Researcher: The target is the bacterial small ribosomal subunit protein uS17: MTNAANTNREDNRRRLQGIVTSAKALKTITVRVERRVQHPKYGKTYTVSTKFMAHDEKGMAHVGDLVEISEVRPISTKKRWRYVKTITPAV

The starting design is a 93-residue minibinder: NDDEGLSESDREDVAALSASLGRIAAVIREIARSDESLDEKLAKLAYILSHLGAMEAYVKGLGSRRLFARYRRVQRRAERLMRRVEAERAAAQ

Backbone model:
């Protein structure tokens, strides 16, 4: 009840989109997030990839899915992100 | 060679995305031989192409030439099948 209704914190929380690359551990997914970053000196655009561990309480996400994750208070020392929804499921 | 230039973490991601592409390819084959209506086939193919479009940045970002080649083959198969189904529907109208 209270954990699902904390919408005030969601208004200020960072949300990221990425592709699920691992779902092997219980209720844990790894999401690869890609960003385009402009080189500060030379102006060229780079792709920067970062992987985030996210909690998936209901086991909704599968490898290959494009998902949205949200920053939350830490569930563990490593997990500061939570599965929000699948944007496009891998069929 | 993409395997030798990638970190262990990136090689694992290549394997994961390659497996996902394999499952998508299997679904495309099933659509091609199914008895579903043409409209239902088009809806599934549109969904597949939308998902493949969303995958492109992630496939390119890994820098695996082999993965990207597989991605393009799967994408082209979906596109060809969609064109065939669209033509078939147009001819039936």

Where do they meet?

Modeller: On the target's strands and adjoining loops. On binder helix 1, Asp10 and Asp13 form salt bridges with target Arg32, and Asp13 also engages target Thr21 and Lys51. On helix 2, Tyr58 lies over target Gly18 and Ile19, while Tyr47 and His51 meet the target's tail, Thr88 to Val91. All structures and binding outcomes here are computed predictions, not measurements.

Researcher: Would the binder replacements Asp10→Glu and Tyr58→Arg be worth keeping together?

Modeller: No, predicted binding declines sharply. Originally, Asp10 pairs with target Arg32, and Tyr58 covers target Gly18, Ile19, Glu34 and Leu66. The variant has no reliable placement. A charge may suit that largely nonpolar patch poorly, but either replacement could be responsible. The start remains the working design.

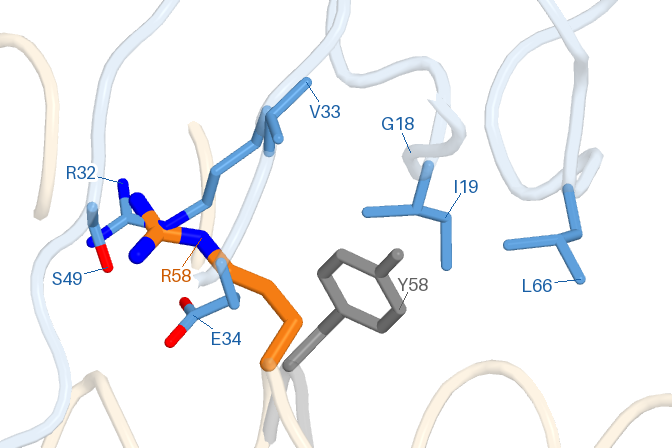
Tyr58→Arg laid onto the earlier pose, with the old side chain gray, the new one orange, and target residues including Ile19, Glu34 and Leu66 blue. The close-ups each come from a single predicted structure, whose polar contacts are dashed; the text goes by what most predictions agree on, which may be fewer bonds.

Researcher: Is binding preserved with Tyr58→Phe?

Modeller: Preserved and improved, in the prediction. The ring keeps its neighbours and adds target Arg32 and Val33, while binder Ile48 gains contact with target Val91. Shedding the hydroxyl may let the ring settle more closely against the strands. Phe58 is carried forward.

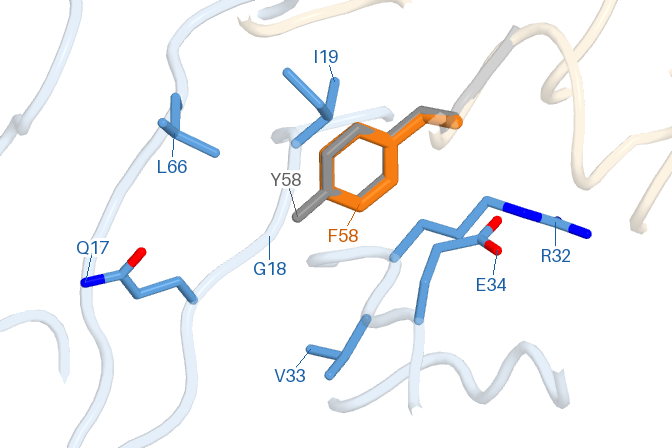
Tyr58→Phe beside target Gly18, Ile19, Arg32, Val33, Glu34 and Leu66.

Researcher: Briefly: Glu40→Ala with His51→Tyr, and binding?

Modeller: The pair is predicted to improve it. Binder position 40 has no lasting target contact either way. Tyr51 keeps histidine's hydrogen bond to the target Gly64 backbone and now rests against that residue, though the bond to target Val91 goes and binder Tyr47 loses its packing against target Pro89. The larger ring plausibly helps, but is not tested alone. Both are kept.

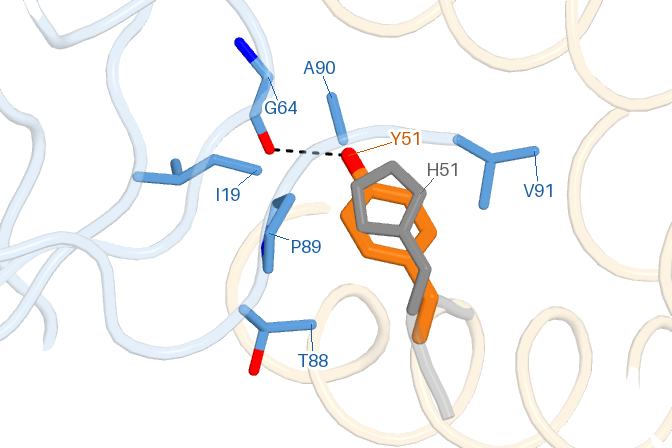
His51→Tyr near target Gly64 and Thr88 to Val91.

Researcher: Good or bad for binding: Arg23→Leu with Tyr51→Phe?

Modeller: Very bad, by prediction. In the working design, Arg23 only grazes target Val63, whereas Tyr51 hydrogen-bonds to target Gly64 and lies against the tail. No dependable complex emerges for the variant. Phenylalanine lacks the hydroxyl for that bond, a possible cause, though Leu23 may contribute. Neither is kept.

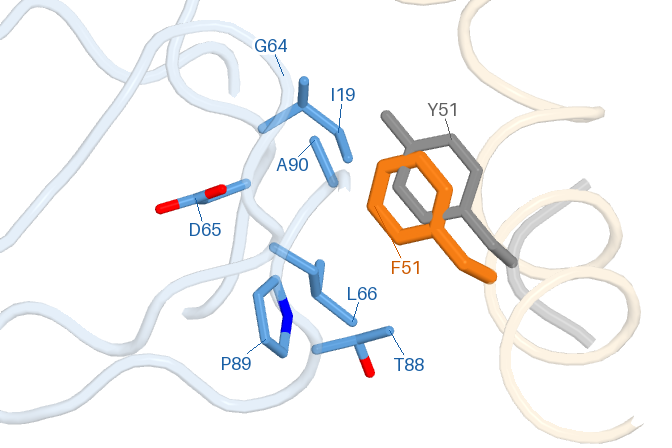
Tyr51→Phe near target Gly64, Leu66 and Thr88.

Researcher: Do Ile24→Val and Arg70→Lys reduce affinity?

Modeller: No, they raise the predicted affinity. Binder residue 24 touches target Val91 before and after, and residue 70, on helix 3, makes no steady contact. Binder Met55 gains target Ile19, while binder Tyr47 loses target Thr88. These shifts do not clearly explain the gain. Both join the working design.

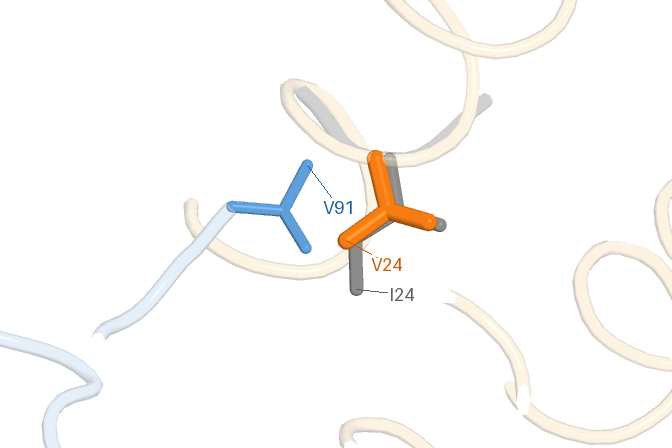
Ile24→Val beside target Val91.

Researcher: Would going back with Phe58→Tyr disrupt binding?

Modeller: Yes, modelled binding is severely disrupted. Phe58 sits against target Gly18, Ile19, Glu34 and Leu66, and with tyrosine the binder cannot be placed confidently. The hydroxyl may be awkward in this particular design, although the starting design accommodates it. Phe58 stays.

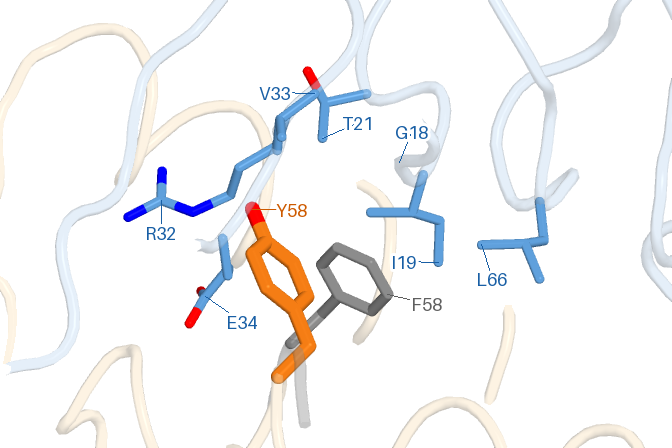
Phe58→Tyr laid onto the earlier pose, near target Gly18, Ile19, Glu34 and Leu66.

Researcher: Would Ser20→Ile with Gly61→Leu be worth adopting?

Modeller: Not especially; predicted binding barely changes. Ile20 turns a glancing contact with target Val63 and Gly64 into packing. Leu61 reaches target Glu34, Thr47, Val48 and Ser49, where glycine only brushes Glu34. Binder Tyr47 regains target Thr88, and binder Met55 loses target Ile19. More contact brings no net benefit, so neither is kept.

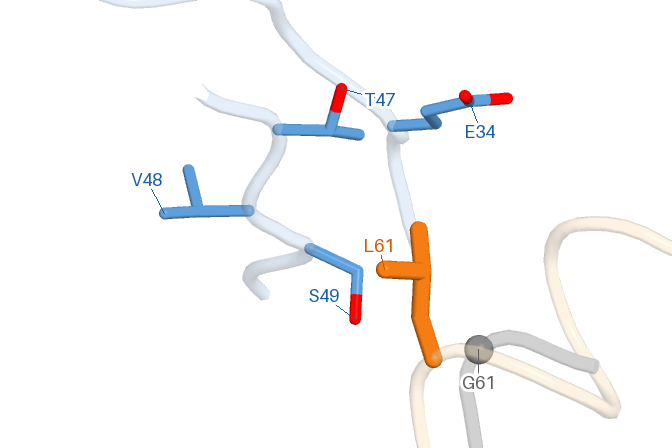
Gly61→Leu beside target Glu34, Thr47, Val48 and Ser49.

Researcher: Is binding preserved with Asp10→Glu and Tyr47→His?

Modeller: No, it is predicted to fall. Glu10 keeps the charge but loses the salt bridge to target Arg32, suggesting that length matters. His47 retains the hydrogen bond to the target Pro89 backbone but gives up target Val91. Either loss could account for this step, and both replacements are dropped.

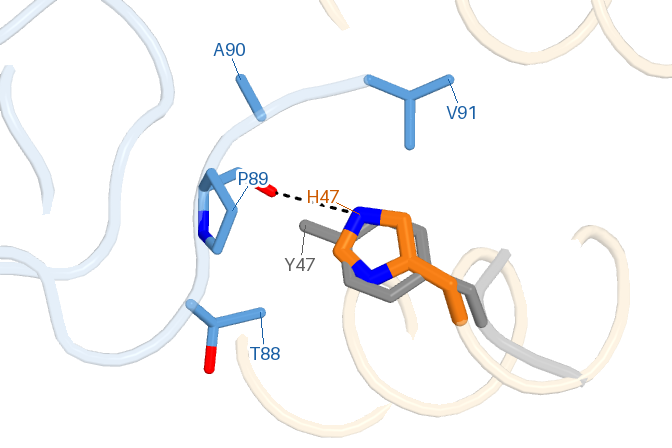
Tyr47→His beside target Thr88 to Val91.

Researcher: In brief, what do Leu17→Ile and Tyr51→Thr do to binding?

Modeller: They greatly impair it in the model. Leu17 normally touches target Ile19, and Tyr51 spans target Gly64 and the tail. The variant finds no convincing arrangement. Threonine is probably too short to bridge that gap, though isoleucine's different branching may also matter. The working design stands.

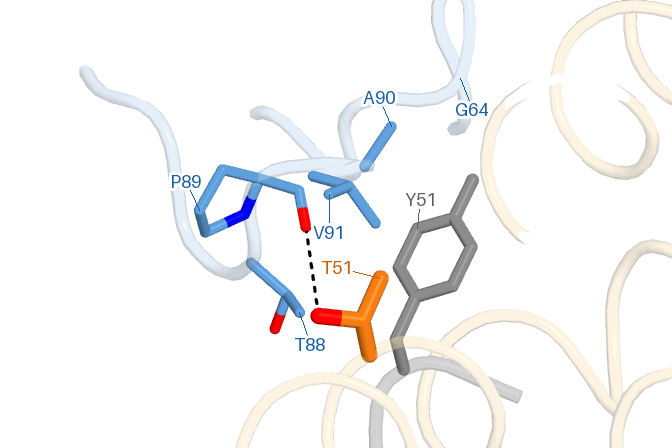
Tyr51→Thr near target Gly64 and Thr88 to Val91.

Researcher: Arg23→Asn with Tyr47→Phe: good or bad?

Modeller: Bad for predicted binding. Asn23 loses arginine's faint contact with target Val63. Phe47 still lies against target Pro89 and Val91 but cannot hydrogen-bond to the Pro89 backbone. That points to the hydroxyl, without isolating it. Neither is adopted.

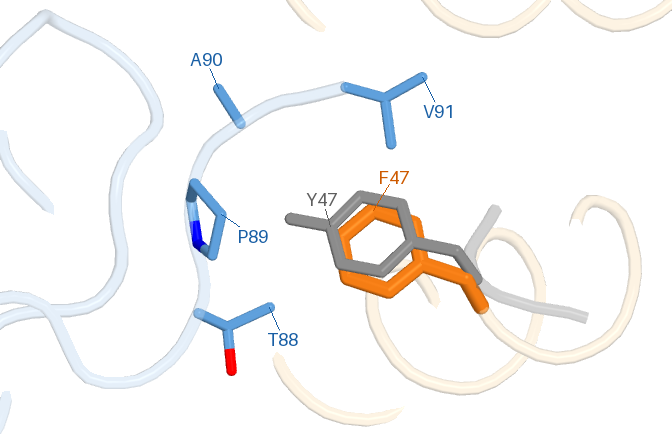
Tyr47→Phe beside target Pro89 and Val91.

Researcher: Does Gly61→Arg reduce affinity?

Modeller: Yes, computed affinity drops. Glycine hardly reaches target Glu34, while arginine lies against target Glu34 and Thr47 without forming a salt bridge. Confining a long, charged side chain may cost more than those contacts return. Gly61 stays.

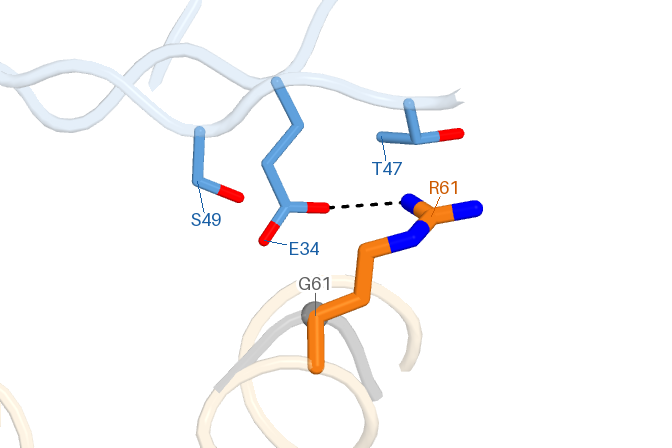
Gly61→Arg near target Glu34, Thr47 and Ser49.

Researcher: Would Asp13→Lys with Tyr47→Glu disrupt binding?

Modeller: Yes, heavily, according to the prediction. Asp13 bonds to target Thr21, Arg32 and Lys51, and Tyr47 holds the tail; the variant has no trustworthy pose. Lysine would face two positive charges, and glutamate would remove both a ring and a hydrogen-bond donor. Either could be damaging, and neither is kept.

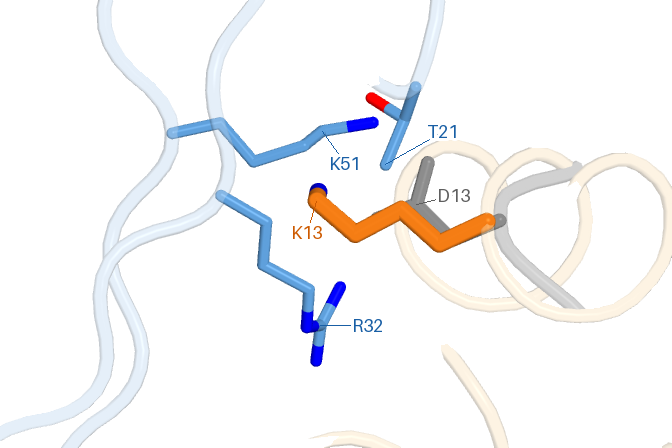
Asp13→Lys laid onto the earlier pose, near target Thr21, Arg32 and Lys51.

Researcher: Would Asp13→Glu with Phe58→Tyr be worth keeping?

Modeller: No, expected binding declines steeply. Asp13's salt bridges and Phe58's packing around target Ile19 give way to an uncertain placement. Phe58→Tyr alone already does comparable harm in this design, so the step says little about Glu13. Both are dropped.

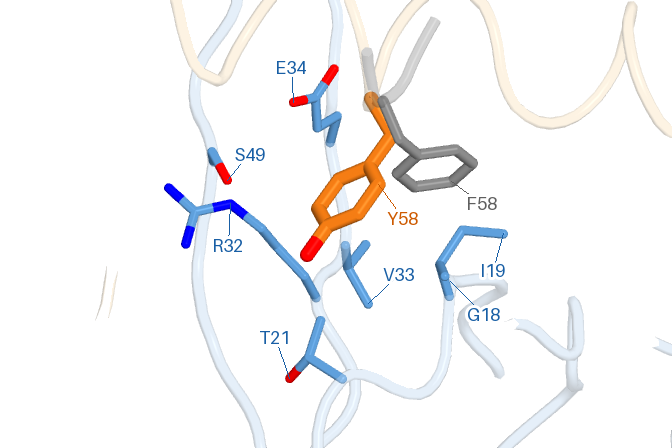
Phe58→Tyr near target Gly18, Ile19, Arg32 and Glu34.

Researcher: Is binding preserved with Ser20→Val and Ala57→Pro?

Modeller: Preserved and improved, as modelled. Val20 nestles against target Val63 and Gly64, which serine only skims. Residue 57 just brushes target Glu34 either way. Binder Tyr51 and Ala54 gain target Leu66, while binder Met55 loses target Ile19. Valine adds nonpolar contact and proline may adjust helix 2, but their effects cannot be separated. Both are carried forward.

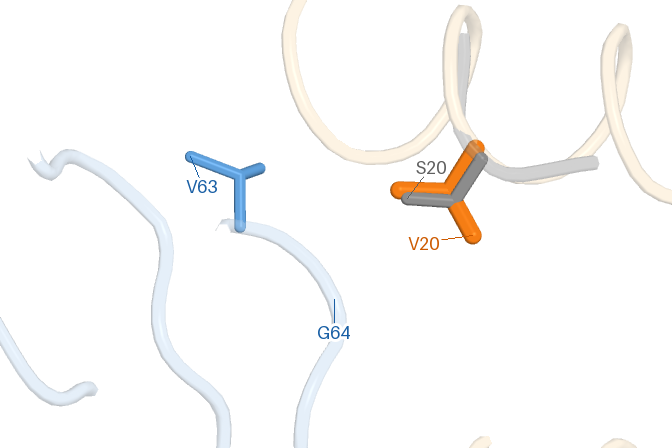
Ser20→Val beside target Val63 and Gly64.

Researcher: Briefly: Phe58→Tyr with Gly61→Gln, and binding?

Modeller: Essentially no predicted effect. Tyr58 keeps the ring's contacts except target Arg32. Gln61 leans on target Glu34 and Thr47, which glycine scarcely reaches, and binder Arg23 gains a hydrogen bond to the target Val63 backbone. Gains and losses may cancel, or all be small. The working design is unchanged.

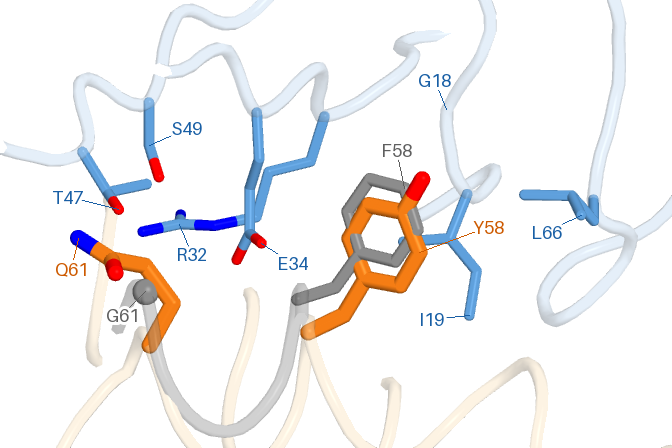
Phe58→Tyr and Gly61→Gln near target Ile19, Arg32, Glu34 and Thr47.

Researcher: Good or bad: Asp35→Thr with Phe58→Tyr?

Modeller: Neither, in the prediction. Binder residue 35 sits in a loop without steady target contact before or after, and Tyr58 again loses only target Arg32. Tyrosine thus seems tolerated without Gln61, suggesting that its earlier penalty depends on the surrounding design. Neither replacement is kept.

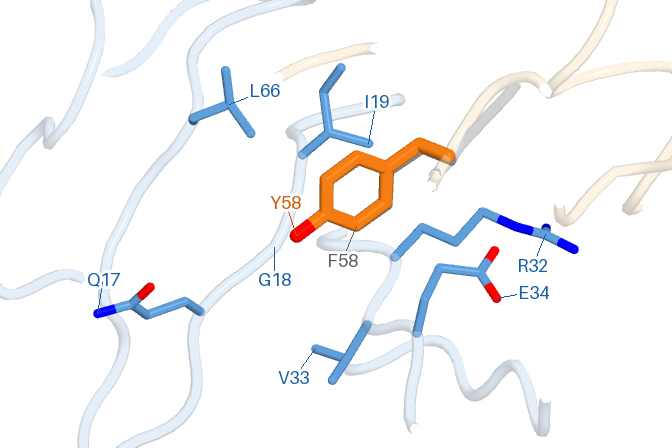
Phe58→Tyr beside target Gly18, Ile19, Arg32, Glu34 and Leu66.

Researcher: Which design comes out best overall?

Modeller: The one carrying Ser20→Val, Ile24→Val, Glu40→Ala, His51→Tyr, Ala57→Pro, Tyr58→Phe and Arg70→Lys. It is predicted to bind far better than the start, with a confidently modelled interface. Its sequence is: NDDEGLSESDREDVAALSAVLGRVAAVIREIARSDESLDAKLAKLAYILSYLGAMEPFVKGLGSRRLFAKYRRVQRRAERLMRRVEAERAAAQ

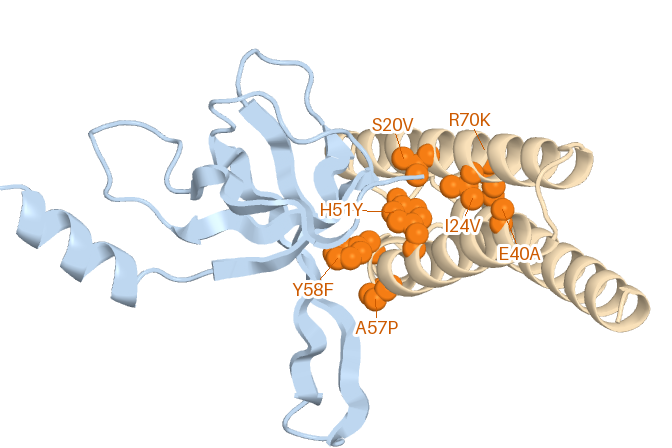
The final complex, with the target pale blue, the binder pale orange, and side chains that differ from the start as orange spheres.

Researcher: What does this target want from a binder?

Modeller: The predictions favor short acidic side chains at binder positions 10 and 13, facing the target's basic Arg32 and Lys51 patch. They favor tyrosines at 47 and 51, which pack along the tail and hydrogen-bond to the backbones of target Pro89 and Gly64. Position 58 suits an aromatic ring over target Gly18 and Ile19, with phenylalanine more dependable than tyrosine. Around these, nonpolar binder residues Leu17, Val20, Val24, Val27 and Ile48 cover target Ile19, Val63 and Val91.

They disfavor arginine at binder position 61, where other added bulk shows no clear benefit. With less certainty, because the replacements come in pairs, they also disfavor lengthening Asp10, placing positive charge at 13 or 58, and removing the ring or hydroxyl of Tyr47 or Tyr51.